The binder, an antibody Fv, covered a mostly helical face of a HAD hydrolase-like protein from Clostridioides difficile. Leucines lay among charged side chains on this surface, with an acidic loop alongside.

Target sequence: MKTYKFIFFDADDTLFDFKKSESHAFKKLLSEFDLEFNFENYIESYRNISDKLWLDLEKNIITLNELKLLRFELFANKISLDVDSETLSKMYLNFLGECTFLITGAIDILPYLKKKYTIAIITNGISAVQKKRLENSRSQKV

Starting binder: VH: EVQLVESGGGLVQPGKSLKLSCEASGFAFRNYAMHWVRQAPGRGLESVAYISSDGSDIKYADAVKGRFTVSRDNAKNLLFLQMNILKSEDTAMYYCARGFAVLNYWGQGTMVTVSS VL: DIQMTQSPSSLPASLGDRVTINCQASQDKKIIVNWYQQKPGKAPKLLIYYTDILKDGVPSRFSGSGSGRDSSFTISSLESEDIGSYYCQQINYRPHTFGPGTKLEIK

A model of the two together, with the target as the first chain:
Amino acid sequence: MKTYKFIFFDADDTLFDFKKSESHAFKKLLSEFDLEFNFENYIESYRNISDKLWLDLEKNIITLNELKLLRFELFANKISLDVDSETLSKMYLNFLGECTFLITGAIDILPYLKKKYTIAIITNGISAVQKKRLENSRSQKV
Amino acid sequence: EVQLVESGGGLVQPGKSLKLSCEASGFAFRNYAMHWVRQAPGRGLESVAYISSDGSDIKYADAVKGRFTVSRDNAKNLLFLQMNILKSEDTAMYYCARGFAVLNYWGQGTMVTVSS
Amino acid sequence: DIQMTQSPSSLPASLGDRVTINCQASQDKKIIVNWYQQKPGKAPKLLIYYTDILKDGVPSRFSGSGSGRDSSFTISSLESEDIGSYYCQQINYRPHTFGPGTKLEIK
Repeated sequence: MKTYKFIFFDADDTLFDFKKSESHAFKKLLSEFDLEFNFENYIESYRNISDKLWLDLEKNIITLNELKLLRFELFANKISLDVDSETLSKMYLNFLGECTFLITGAIDILPYLKKKYTIAIITNGISAVQKKRLENSRSQKV
Repeated sequence: EVQLVESGGGLVQPGKSLKLSCEASGFAFRNYAMHWVRQAPGRGLESVAYISSDGSDIKYADAVKGRFTVSRDNAKNLLFLQMNILKSEDTAMYYCARGFAVLNYWGQGTMVTVSS
Repeated sequence: DIQMTQSPSSLPASLGDRVTINCQASQDKKIIVNWYQQKPGKAPKLLIYYTDILKDGVPSRFSGSGSGRDSSFTISSLESEDIGSYYCQQINYRPHTFGPGTKLEIK
């Protein structure tokens, strides 16, 4: 494990409910283009594309940087949305970082980890999104 | 509507230089990666060059590496291809195309003929 | 650069035929491909991307598949407007290289 100034776990599956965050962020993304009415079909199409890309990444067929570019390029073309993938990716990641759906019990274990380790989070996600999610989670704690 | 218009083609002697332009309109050009693709008369399509949206990531085909330079002016919505040390095998229709991997919009091309 | 092959190079076929065009990387590499149609004197037109995703507005008689270093493109029932040249392009090794093309003609 590596030590950082920020707290970094495998946040997508360990600290946060990624599927809730994905659904929320994607719904907000679609609403920016007045497409929220067909959310269920669009999220299904997006997830099919995303799952295919992550499998290809695991097989070393594409790189992470290629996945980031392809994800929204393929989706936008699939649904005939004439918006560039860089814009869609930035918007989606911004909305994803606003999500703070914690997995039950994760908050209880953090005080012990802080005492033993300064910071030890490893993530497959994009670092800008993880930083924003950590900031939002701290502000929502009571 | 998305439009791509290539220009700057023509007849040129071997060893000389030529600069192609592609003018983009109808979309946010600065946010899209671009390709140059060529096609020799009666032949297939051949990749020439790739440039990322901000110009920081550039790739060339082996056949043109060291001789051609791709660039862009995002303020003017222009894509360029500087072709130096032209050879007869560079004779082709040159297309610009929009995208990273999904090339769904192409220009109509500009013809470059390299002949003595 | 990845070398791509296509077979056949020329394909005469009858209306209503099932047509299959194959594309292969020369190296033992897994490829992801796009398929393009080109009419004489026109720019290429994207039909299929990321191996099997049909571009919006493209008829459902067109399909793609792939495994390993191979990909195939199929027209389930050939129509007269399908005459032209067809190109694969691999998109996961840079630069993204094209196959040499297949000329589809009506008998």

All structures and binding changes were computed predictions, not measurements. H: and L: mark the binder's heavy and light chains, unprefixed residues belong to the target, and numbering is sequential along each chain. Each design was made from the best one so far, the incumbent, and compared with it.

Introducing H:A101→H + H:V102→H + L:K30→W + L:D56→Y sharply decreased predicted affinity. Originally, both CDR-H3 residues hydrogen-bonded to E73 through their backbones, L:K30 touched I61, and L:D56 hydrogen-bonded to S80. The variant could not be placed reliably, so crowding by the larger rings was only a possible explanation.

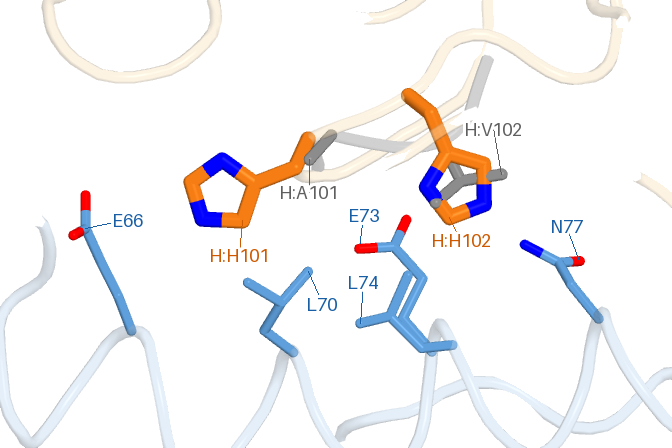
H:A101→H and H:V102→H near E66, E73 and N77, with old side chains gray, new ones orange and target residues blue. Each close-up shows one of several predicted models, with close polar atoms joined by dashes; the discussion ignores those that don't recur across predictions.

H:Y32→W + H:V102→Y + L:D52→P + L:N92→Y appeared highly detrimental to predicted binding. The old residues had contacted D84, E73, K52 and I61, respectively. Proline could not replace the salt bridge from L:D52 to K52, but without a trustworthy structure the loss could not be traced to any one substitution.

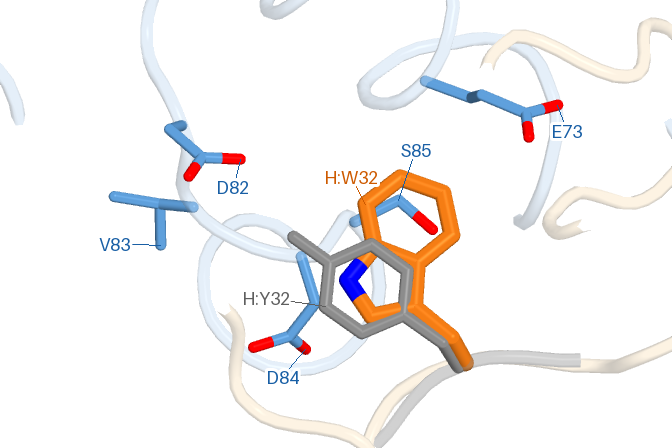
H:Y32→W, overlaid on the earlier pose beside D82, V83 and D84.

The H:Y32→W + H:R98→L + H:F100→N variant showed greatly reduced computed binding. Leucine gave up the salt bridge to D82. Asparagine kept the backbone hydrogen bond to E73 but lost the phenyl ring's packing against L69 and L70, while tryptophan contacted D82 in place of D84. Losing both a charge pair and hydrophobic cover probably outweighed that new contact.

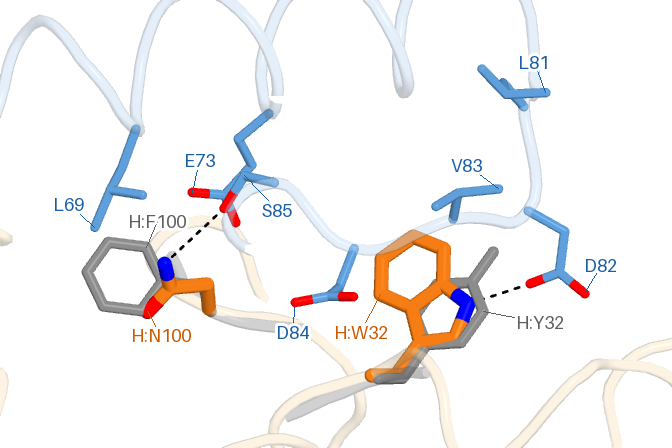
H:Y32→W and H:F100→N near L69, E73 and D82, with the old binder overlaid on the new pose.

Against the target, the H:S53→D + L:I32→K + L:Y49→R form was predicted to perform far worse than the incumbent. H:S53 had hydrogen-bonded to E86, L:I32 had rested on I61, and L:Y49 had lain against L74 and N77. No dependable pose emerged, though an acid facing glutamate and positive charges facing hydrophobic residues were plausible liabilities.

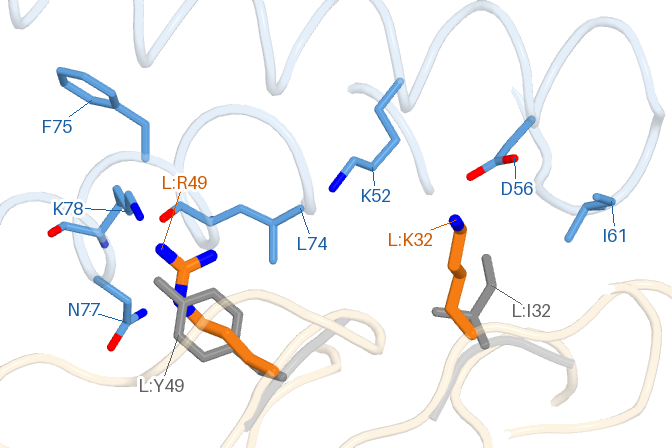
L:I32→K and L:Y49→R, overlaid on the earlier pose near I61, L74 and N77.

Introducing H:V102→I + L:Y49→R + L:Y50→F + L:D52→E greatly lowered expected affinity. Apart from the arginine these were conservative substitutions, yet phenylalanine lacked the hydroxyl that let L:Y50 hydrogen-bond to the target's D56. The new contacts were too uncertain to explain the result, and the starting binder remained the incumbent.

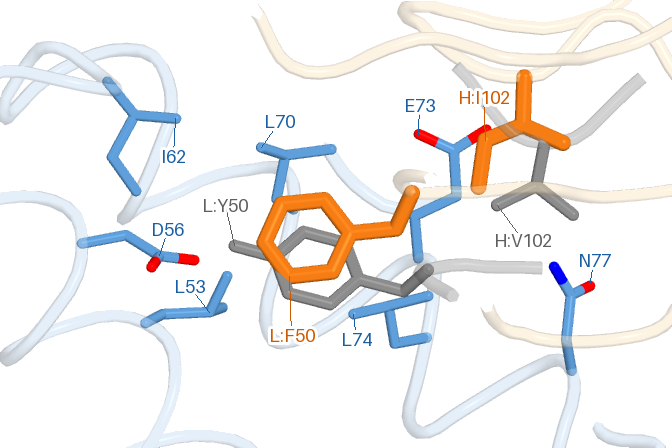
L:Y50→F and H:V102→I among L53, D56, E73 and L74.

H:A101→R + L:I53→F appeared beneficial to modelled binding, and both were carried forward. Alanine had offered only a backbone hydrogen bond to E73. Arginine kept it, laid its long side chain against L70 and formed a salt bridge with E66, suiting a spot where a leucine neighbored an acid. L:F53 packed against I49 and K52, whereas isoleucine had only grazed K52 and K78. Either substitution could have supplied the gain.

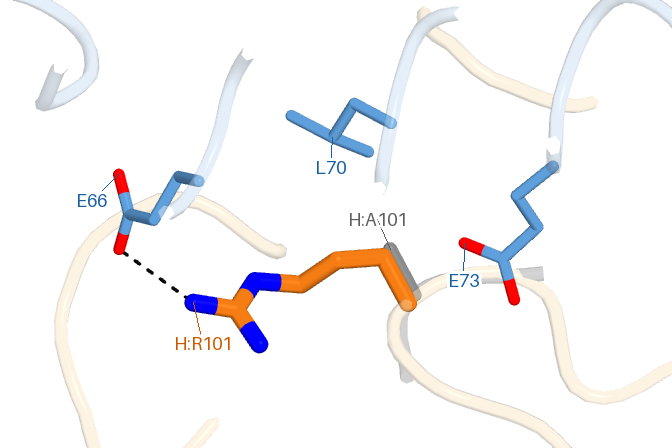
H:A101→R beside E66, L70 and E73.

The H:N31→L + H:V102→Q variant showed much weaker predicted binding. Leucine could not reproduce the asparagine side chain's hydrogen bond to D84, and glutamine put a longer, polar group where valine had fitted against E73. Either might have mattered, but the complex was too poorly defined to tell.

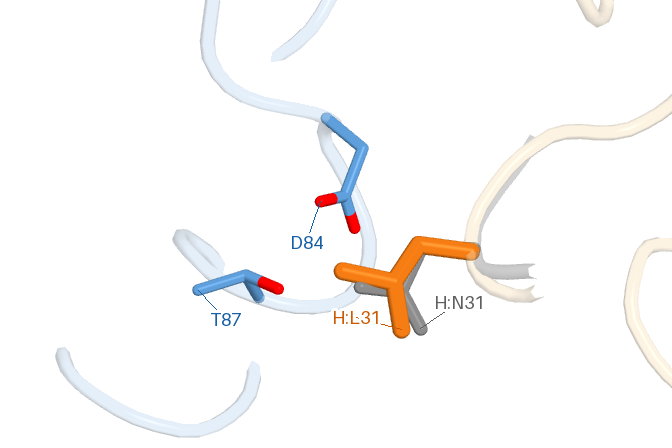
H:N31→L, overlaid on the earlier pose near D84 and T87.

Against the target, the H:N31→K + H:F100→W + L:K55→L form performed better in the prediction and became the incumbent. Tryptophan retained the contacts with E66, L69 and L70 and spread its larger ring onto E73. L:L55 reached N77, where lysine had made no lasting contact. H:K31 stayed against D84 but lost the hydrogen bond and formed no salt bridge. Broader packing seemed the likeliest benefit, although no substitution was tested alone.

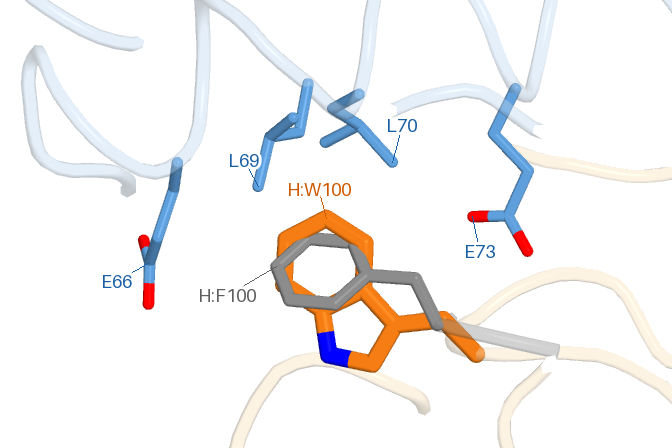
H:F100→W beside E66, L69, L70 and E73.

Introducing H:Y32→L + H:R98→Y + H:N104→S steeply decreased computed affinity. Leucine still touched D84 but no longer hydrogen-bonded to its backbone, tyrosine merely brushed D82 where arginine had made a salt bridge, and the shorter serine lost the hydrogen bond to N77. Stripping away these polar links together probably explained the decline.

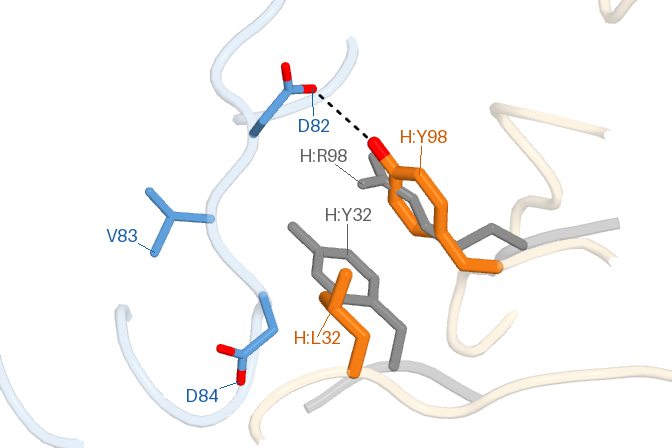
H:Y32→L and H:R98→Y beside D82, V83 and D84.

H:F27→Y + H:R98→H + L:Y49→W + L:N92→V appeared very damaging to predicted binding. H:F27 and L:N92 had been marginal contacts, so suspicion fell on the mostly uncharged histidine opposite D82 and the bulky tryptophan beside L74. There was no reliable pose in which to check either idea.

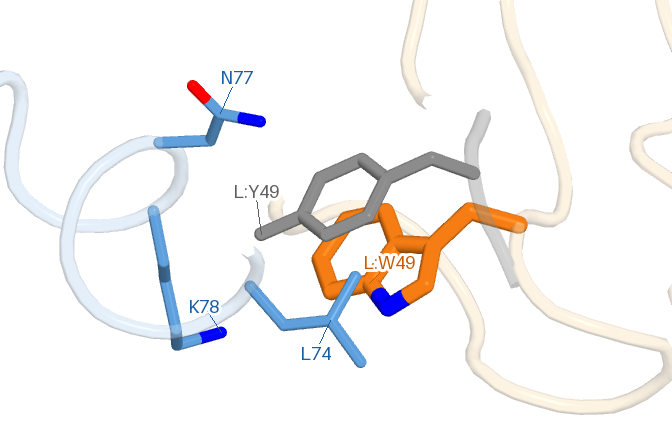
L:Y49→W near L74, N77 and K78.

The H:Y32→F + H:A33→P + L:Y49→I + L:F53→I variant showed improved modelled binding and took over as the incumbent. H:F32 lost the hydrogen bond to the D84 backbone but added packing against V83, while H:P33 made no consistent contact. L:I49, a framework residue, kept only the contact with L74, and L:I53 only that with K52. Nearby, however, L:L55 and L:D56 settled against K78, the latter adding a hydrogen bond between backbones. Smaller side chains may have let CDR-L2 sit closer there, though the credit could not be divided.

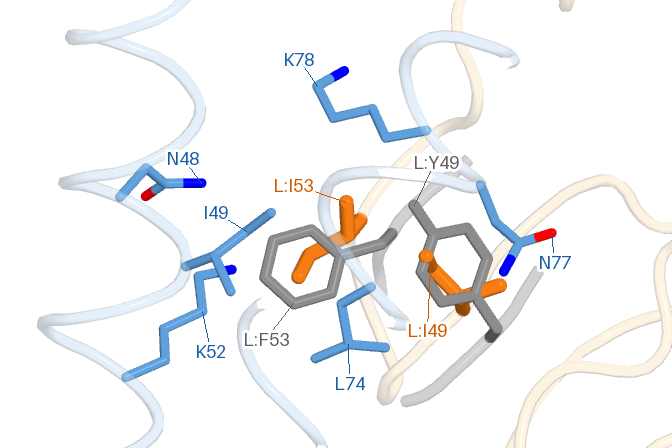
L:Y49→I and L:F53→I near I49, K52, L74 and K78.

Against the target, the H:F32→Y + L:K30→G + L:L54→D form was predicted to perform on a par with the incumbent, and was not kept. Tyrosine regained its bond to the D84 backbone at the expense of V83 packing, aspartate added a salt bridge to K78, and glycine nearly abandoned I61. The effects may have cancelled, or each may have been small.

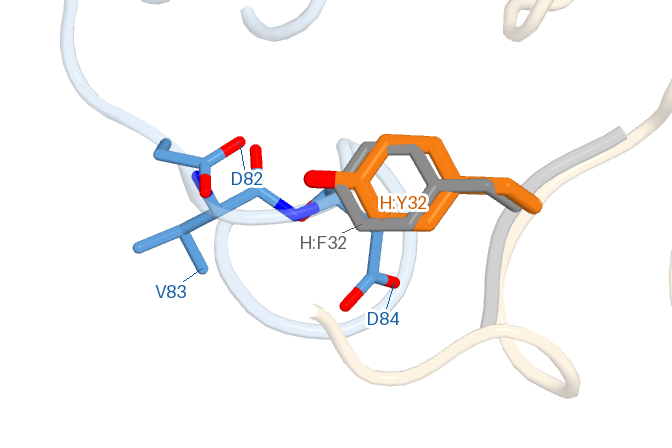
H:F32→Y beside D82, V83 and D84.

Introducing H:F32→Y + H:W100→F left expected affinity essentially unchanged, so the incumbent stayed. Tyrosine hydrogen-bonded to D82 and the backbones of V83 and D84. Phenylalanine lost the tryptophan's packing but preserved the backbone bond to E73. New polar contacts perhaps offset the lost packing; in this setting, tryptophan was dispensable.

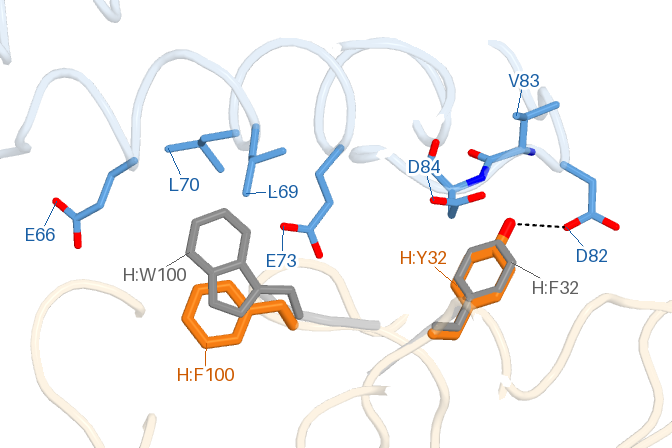
H:F32→Y and H:W100→F with L69, L70, E73, D82 and D84.

L:I49→S + L:N92→I appeared inconsequential for predicted binding, and neither was retained. Serine largely let go of L74, but L:I53 picked up contacts with L74 and I49, and L:I92 packed against I61, which asparagine had scarcely reached. Hydrophobic contact seemed to have been redistributed with little net effect.

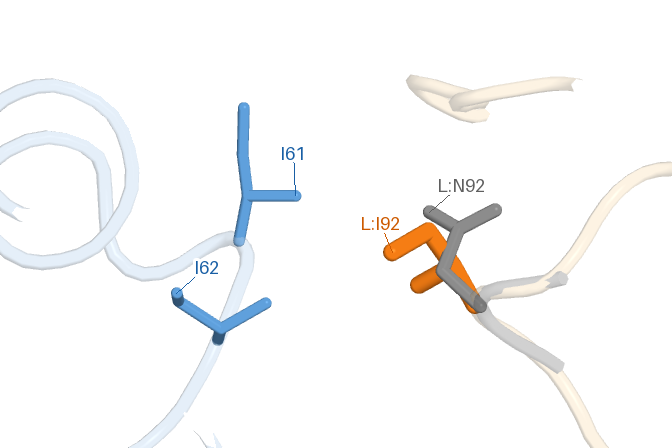
L:N92→I beside I61 and I62.

The H:K31→H + H:V102→W variant showed greatly reduced computed binding. Histidine touched D84 much as lysine had. The new tryptophan left N77 and spread over L70, E73 and L74, while H:W100 lost its packing against E66 and L70 and its backbone bond to E73. The large ring probably displaced its neighbor, illustrating how one residue can gain contacts at the loop's expense.

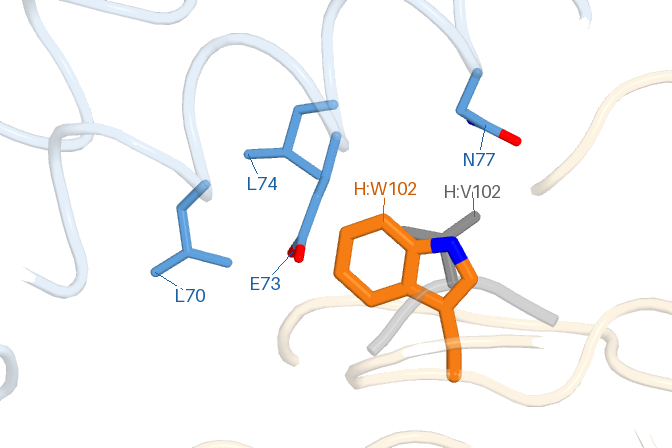
H:V102→W among L70, E73, L74 and N77.

The best design overall carried H:N31→K + H:Y32→F + H:A33→P + H:F100→W + H:A101→R + L:Y49→I + L:K55→L, with L:53 back at its original isoleucine. It had a confidently modelled interface and was predicted to bind far better than the starting binder.

Final binder: VH: EVQLVESGGGLVQPGKSLKLSCEASGFAFRKFPMHWVRQAPGRGLESVAYISSDGSDIKYADAVKGRFTVSRDNAKNLLFLQMNILKSEDTAMYYCARGWRVLNYWGQGTMVTVSS VL: DIQMTQSPSSLPASLGDRVTINCQASQDKKIIVNWYQQKPGKAPKLLIIYTDILLDGVPSRFSGSGSGRDSSFTISSLESEDIGSYYCQQINYRPHTFGPGTKLEIK

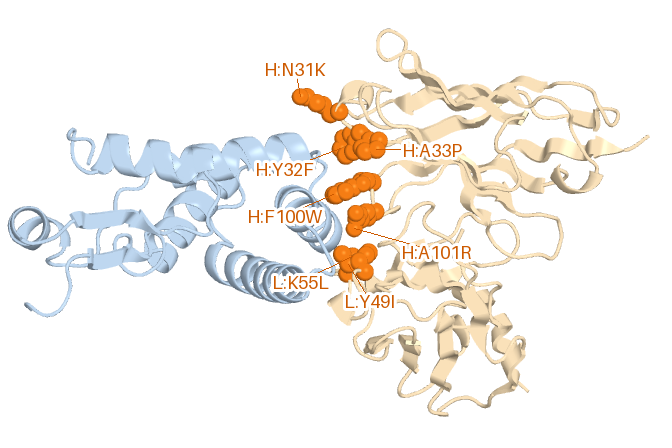
The final complex, with the target pale blue, the binder pale orange and side chains that differ from the start as orange spheres.

Overall, the predictions favored a CDR-H3 whose backbone held E73, with an aromatic residue at H:100 near L69 and L70, arginine at H:101 reaching E66, and compact valine at H:102. At the acidic loop they favored H:R98 paired with D82 and phenylalanine or tyrosine at H:32. On the light chain, the better designs kept L:Y50 against L53, D56 and L74, kept L:D52 paired with K52, and brought L:L55 and L:D56 against K78, while L:49 tolerated smaller residues.

The changes to avoid were enlarging H:V102, replacing H:R98, and putting arginine or tryptophan at L:49. Each occurred only in designs predicted to bind far worse, although always alongside other substitutions.